# A helical minibinder against a bacterial helix-turn-helix regulator

The starting design is an 88-residue minibinder that lays two helices against its target, a bacterial helix-turn-helix transcriptional regulator, or possibly one domain of it.

Target: MPKEEILYDLAELFKVFGDSTRIKILWALDASEMCVCDIAALLNMSQSAISHQLRVLKQAKLVKNRKEGKVVYYSLDDDHVRQIFDQGLAHIYEGW

Starting binder: SSSSSSSAWEALKEALKDLVKAKRALKEFLKEFLSDDEDEDAKNALKSIIEFMKPIIEALFEFLIENGVIDEDDELFADFLDDIDDDD

Here is the predicted structure of the unmutated complex.
């Protein structure tokens, strides 16, 4: 039987990716760096909804930003998105 | 009969439920918003993410079934199996 702390770690790991809007944002940022307005236009969503999700992703260290003049651009922090899924998959397949 | 497993297992079930919903929403987004005349690289990147999610969701379902948290008649599992059949 898996230990409780491992179950909570798995749940937290996959909760970040359990929102289609967050996955769409990561998908968009994988292709290129974008500001909130560009992401909102691409995904046909409000800028406030996108801005909220970017704060969640930034707090999880999956995206980063930089300022260029008055515009804030977001990009993937690094290749951690795929690594996080791979780590979760490895835990599941290694047996328990 | 103290069972700390119920709250941890429920957290994992909720994450799995969210992943299944997210995968379905991404499929619909690919189908409706990224038509054949869109950038091929962008379409292939999204397809790769969706295909990457599939084995993770499958493994989580197997994990929960093996540990008795859900059974193979679970409605979410049935919905997921229908969803991947439509990928053909």
């Amino acid at each position: 039987m898996p230990k409780e702390e491992i179950l909570y770690d798995l749940a937290e790991l996959f909760k970040v990716f359990g929102d289609s809007t967050r996955i769409k944002i990561l998908w968009a940022l994988d292709a290129s760096e974008m500001c909130v307005c560009d992401i909102a236009a691409l995904l046909n969503m409000s800028q406030s909804a996108i801005s909220h999700q970017l704060r969640v992703l930034k707090q999880a260290k999956l995206v980063k930003n930089r300022k260029e003049g008055k515009v804030v651009y977001y990009s993937l922090d690094d290749d951690h998105v795929r690594q996080i899924f791979d780590q979760g998959l490895a835990h599941i397949y290694e047996g328990w | 009969s103290s069972s700390s497993s119920s709250s941890a297992w429920e957290a994992l079930k909720e994450a799995l439920k969210d992943l299944v919903k997210a995968k379905r929403a991404l499929k619909e987004f690919l189908k409706e918003f990224l038509s054949d005349d869109e950038d091929e690289d962008a379409k292939n990147a999204l397809k790769s993410i969706i295909e990457f999610m599939k084995p993770i969701i499958e493994a989580l379902f197997e994990f929960l079934i093996e540990n008795g948290v859900i059974d193979e008649d679970d409605e979410l599992f049935a919905d997921f199996l229908d969803d991947i059949d439509d990928d053909d």

The binder's first helix runs from target L7 and Y8, past F14 and G18, to W27. Its second helix returns from target W27 along F85, L89 and I92 to W96. All structures and binding outcomes here are computational estimates, and none has been measured. Each trial mutates the binder and is compared with the best design so far.

## Around target W27 and F85

Trial 1 makes F33L, replacing a first-helix ring that only grazes target N44. The mutation is predicted to be neutral and is not kept. L33 rests against target W27, while binder A22 loses contact with target S20, so the exchange may simply balance out.

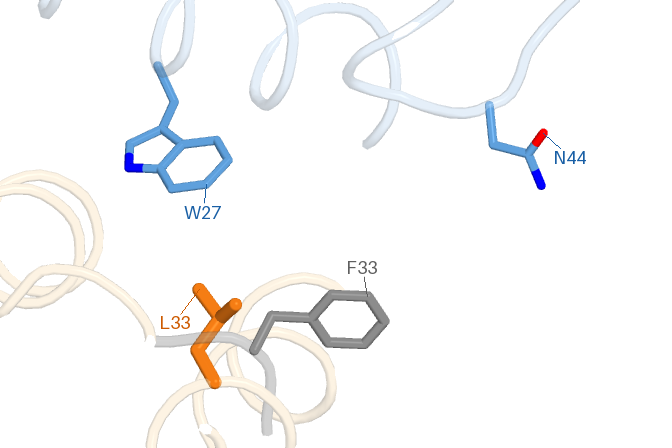
F33L beside target W27 and N44, with the old side chain gray, the new one orange and target residues blue. Dashes in these pictures mark polar contacts in a single prediction; the text follows the consensus of the predictions, so the two can differ.

Trial 2 combines L46M+F52W on the second helix, where L46 touches target W27 and F52 touches target F85. The predicted effect is positive, and both are carried forward. Each keeps its partner, although binder I56 loses target L89. A flexible methionine or a broader ring may fit better, but the contacts do not show which matters.

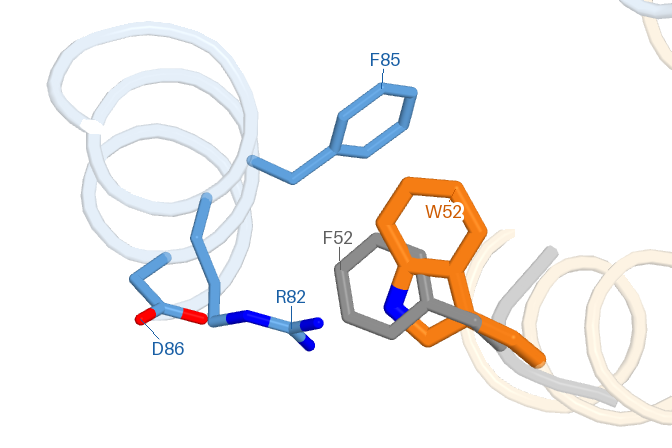
F52W with target R82, F85 and D86.

Trial 3 is L26I+A42V+W52Y. Binder L26 lies against target S20, I23 and K24, A42 makes a backbone hydrogen bond with target W27, and W52 meets target F85. The set is predicted to be strongly deleterious and is dropped. The binder has no reliable modelled placement. Isoleucine and valine branch close to the backbone and could crowd a snug helix, though no single mutation can be blamed.

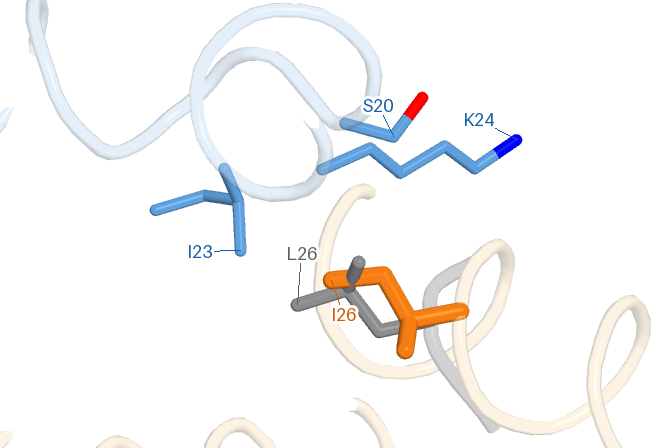
L26I with target S20, I23 and K24.

## Along the first helix

In trial 4, S4G removes a side chain near the binder's N terminus that brushes target E4 and Y8. This is predicted to be harmless, but serine stays. G4 makes no lasting contact, which suggests that the position contributes little.

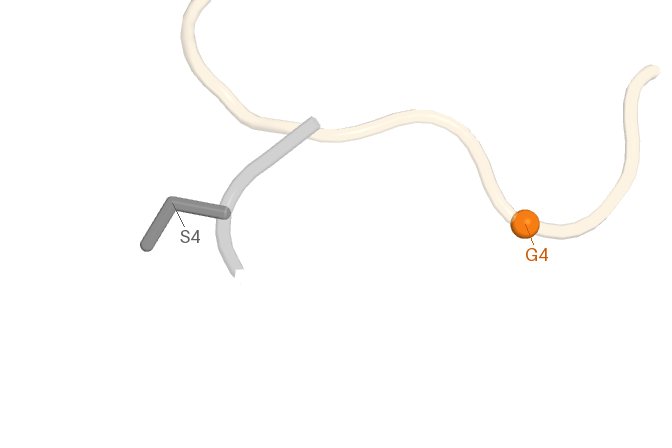
S4G, with the old binder laid onto the new pose and no target residue close enough to draw.

Trial 5, A15D, puts a charge where alanine touches target A11, F14 and K15. It is predicted to be neutral and is not adopted. D15 keeps the same neighbors. Binder A42 gains contact with target W27 and binder I56 with target L89, while binder A11 loses target Y8. The positive charge of target K15 may help accommodate the aspartate, although no salt bridge appears.

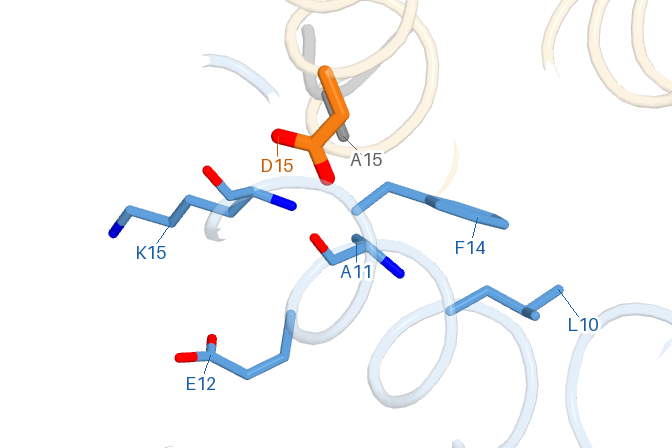
A15D among target L10, A11, E12, F14 and K15.

Trial 6, A22S+A42F, changes two alanines: A22 sits against target G18, D19 and S20, and A42 has the backbone hydrogen bond with target W27. The predicted effect is strongly negative, so both alanines remain. No dependable bound arrangement emerges. A42 has now been enlarged in two unfavorable combinations, hinting at limited room, but the polar serine could also be responsible.

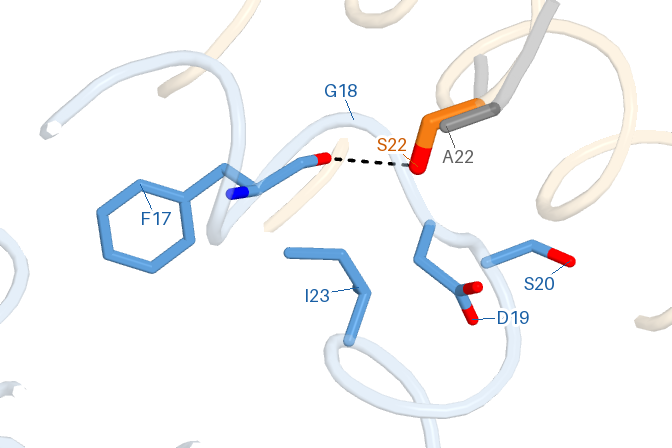
A22S with target F17, G18, D19, S20 and I23.

## The middle of the interface

Trial 7 revisits the second helix with M46W+W52I, at the residues touching target W27 and F85 respectively. The pair is predicted to be very harmful and is discarded. The model cannot settle on a complex. Tryptophan may be too bulky where leucine and methionine both fit, though its effect cannot be separated from that of W52I.

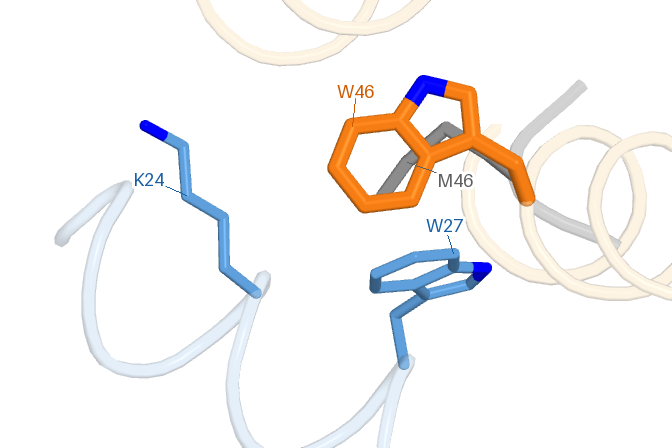
M46W next to target K24 and W27.

Trial 8 makes L19N alone, at a first-helix leucine nestled against target F14, F17 and G18. The mutation is predicted to be severely deleterious, and leucine is retained. The binder's placement becomes uncertain. Asparagine is near leucine in size, but its amide needs hydrogen-bond partners that phenylalanine rings supply poorly, so the likely cost is the loss of a well-fitted nonpolar contact.

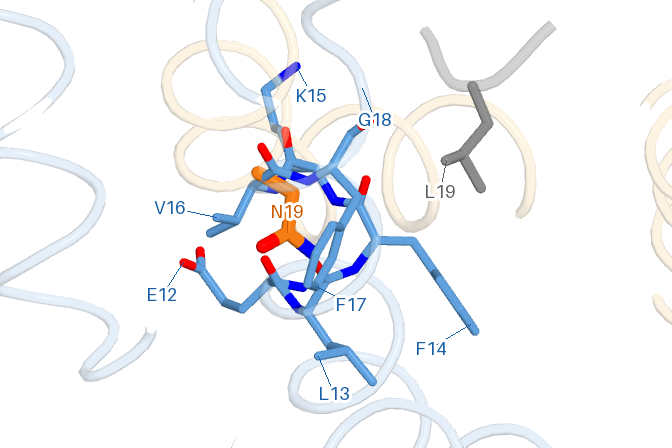
L19N, with the variant laid onto the earlier design's pose, near target F14, F17, G18 and their neighbors.

Trial 9 pairs L12F+M53Q. Binder L12 contacts target L10 and A11, while M53 just reaches target F17. The predicted effect is large and negative, and neither is kept. With no trustworthy pose to inspect, crowding by the new ring and burial of the polar glutamine are both plausible causes.

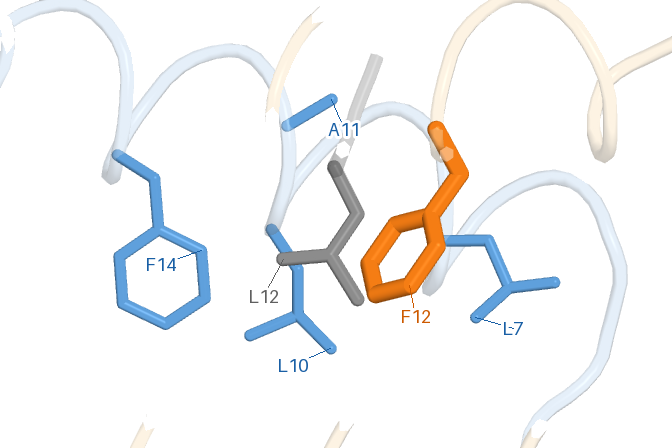
L12F with target L7, L10, A11 and F14.

Trial 10 is L19I+A25R+F33Y, all on the first helix. L19 lies on target F14, F17 and G18, whereas A25 skims target S20 and F33 skims target W27. Together they are predicted to be very harmful and are set aside. Again the binding arrangement is unresolved. Isoleucine is as nonpolar as leucine, so position 19 may demand a particular shape too, but either accompanying mutation could explain the result.

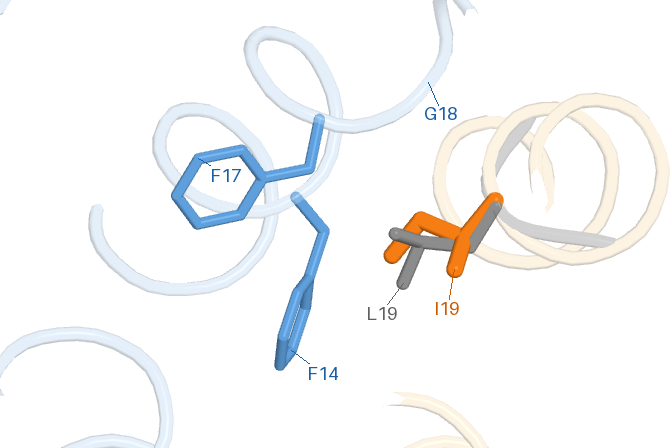
L19I against target F14, F17 and G18.

## Along the second helix

Trial 11, A45R, lengthens a residue that makes only glancing contact with target W27. The mutation is predicted to be beneficial and joins the best design so far. R45 forms a salt bridge with target D30, hydrogen-bonds to the backbone of target W27 and lies against target A31. Arginine's length and positive charge probably let it use polar partners that alanine cannot reach.

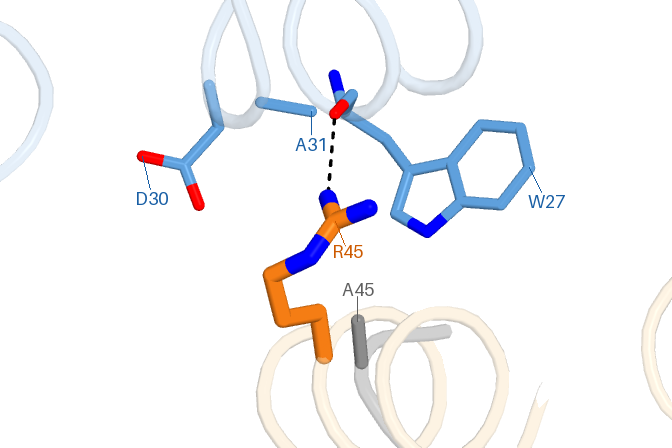
A45R with target W27, D30 and A31.

Trial 12 makes W52R+I56Q+E66V. Binder W52 touches target F85, I56 touches target F14 and L89, and E66 has no consistent partner. The combination is predicted to be neutral and is not carried forward. R52 only brushes target D86, Q56 retains target L89, and V66 stays out of contact. The contacts do not explain why losing aromatic partners costs nothing overall, but evidently position 52 need not always hold a ring.

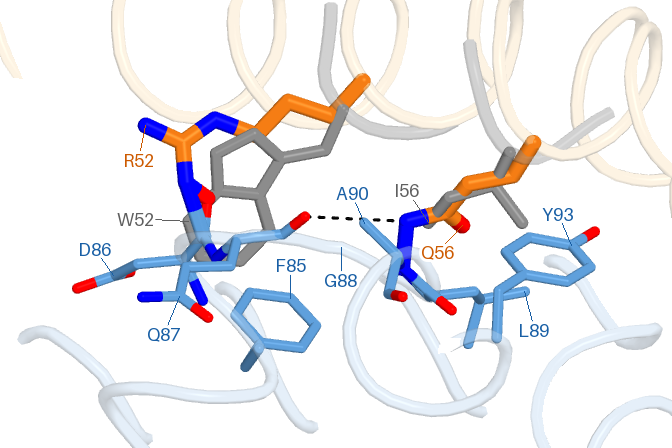
I56Q and W52R near target F85, D86, L89 and Y93.

In trial 13, F63R replaces a ring resting on target P2 and L7. The predicted effect is positive, and the arginine is kept. R63 hydrogen-bonds to the backbone of target I92 and lies against target W96, which binder W9 now touches too. Carbonyl groups at the end of a helix often lack partners, which probably makes this spot suit a long hydrogen-bond donor.

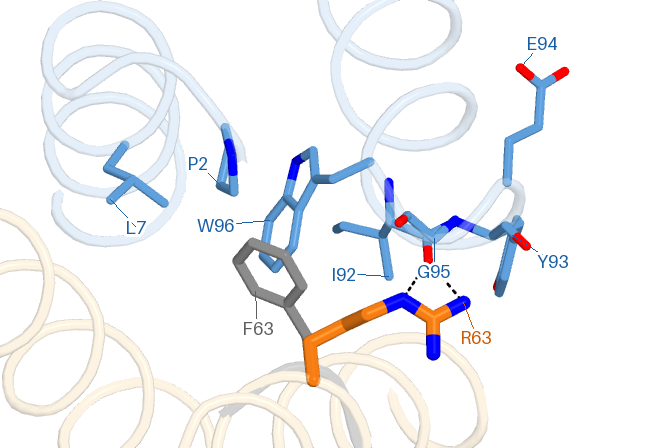
F63R with target P2, L7 and the stretch from I92 to W96.

## Both helices, from the target's termini to W27

Trial 14 combines S7R+W9L+F33L. Binder S7 grazes target Y8, W9 contacts target P2, L7 and W96, and F33 now has no stable partner. The set is predicted to be helpful, and all three are carried forward. R7 still only grazes target Y8, L9 meets target M1, L7 and W96, and L33 reaches target W27.

Elsewhere, binder L12, W52 and I56 gain target L7, F17 and I92 respectively. Binder A8 loses target E4 and a backbone hydrogen bond with target Y8, and binder L34 loses target W27. The smaller leucines may let the helices settle differently, but no mutation earns the credit alone, and F33L was predicted to be neutral in the starting design.

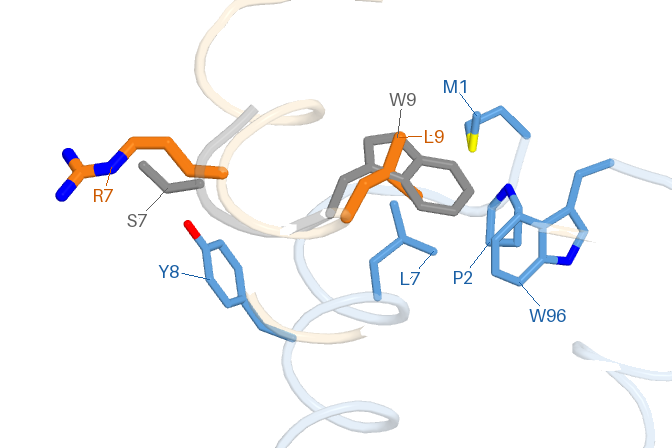
W9L and S7R with target M1, P2, L7, Y8 and W96.

Trial 15, L19Y+A22G, alters adjacent turns of the first helix. L19 contacts target F14, F17 and G18, and A22 contacts target G18, D19 and S20. The pair is predicted to be strongly deleterious and is not kept. No convincing complex is modelled. Tyrosine may overfill the leucine's site, consistent with a need for precise fit, while glycine removes a methyl group and tends to weaken helices.

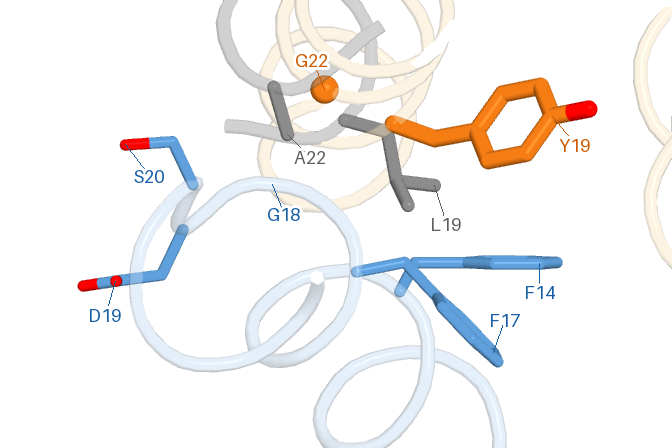
L19Y and A22G with target F14, F17, G18, D19 and S20.

Trial 16 makes L26F, enlarging the residue that sits on target S20, I23 and K24. It is predicted to be very harmful, so leucine stays. F26 keeps target I23 and K24 but trades S20 for W27. Binder M53 and I56 gain target I23 and F85 respectively. However, binder L12 loses target L7, binder L19 loses target G18, and binder A42 loses its backbone hydrogen bond with target W27. The ring probably shifts the helices out of their close fit.

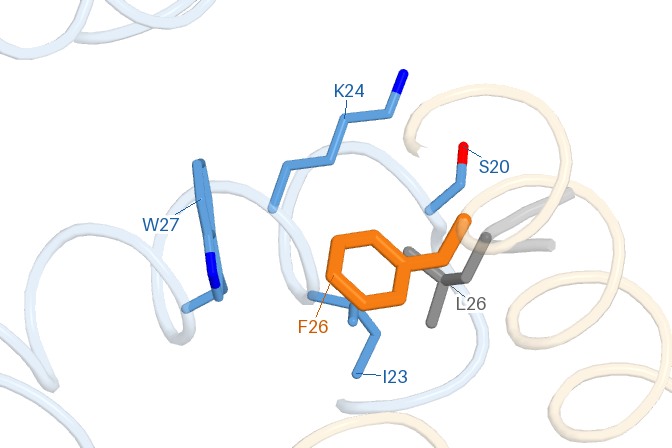
L26F with target S20, I23, K24 and W27.

Trial 17 is L64M, at a second-helix leucine lightly touching target W96. The predicted effect is negative, and the mutation is dropped. M64 and binder N67 both now lie against target W96, but binder L9 loses target M1 and W96, and binder L12 loses target L7. The gain on one helix seems to come at the other's expense.

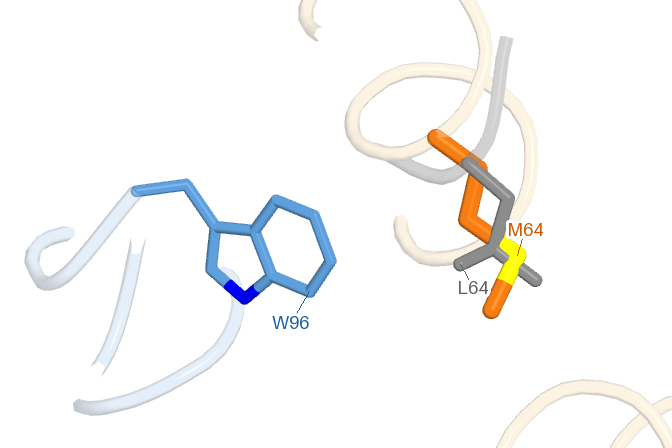
L64M beside target W96.

## The whole interface

The best design overall comes from trial 14 and carries S7R+W9L+F33L+A45R+L46M+F52W+F63R. Its interface is modelled with confidence, and it is predicted to bind far better than the starting design.

Final binder: SSSSSSRALEALKEALKDLVKAKRALKEFLKELLSDDEDEDAKNRMKSIIEWMKPIIEALFERLIENGVIDEDDELFADFLDDIDDDD

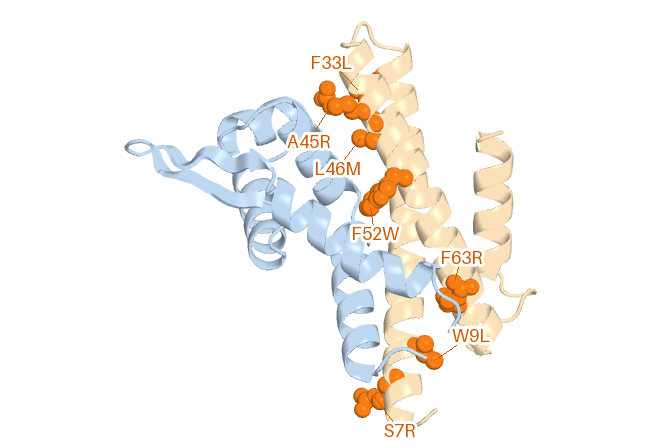
The final complex, with the target pale blue, the binder pale orange and side chains that differ from the start as orange spheres.

The predictions favor a closely fitted nonpolar center. Binder L19, on target F14, F17 and G18, and binder L26, on target S20, I23 and K24, have the clearest support. Around target W27, the favored binder has medium-sized nonpolar side chains in L33, M46 and I49, along with F29. Binder L9 and L12 cover target L7 and W96. Alanine is the cautious choice at binder positions 22 and 42, although their replacements were only tried in combinations.

At the edges, the predictions favor long, positive hydrogen-bond donors: binder R45 for target D30, and binder R63 for the backbone of target I92 and E94. Binder positions 4 and 15 look more forgiving, as do 52 and 56 when changed together with 66.

They argue against asparagine at binder position 19, phenylalanine at 26 and methionine at 64, and more tentatively against added bulk at 12, 42 and 46. A new contact appears worthwhile only if the rest of the interface stays well seated.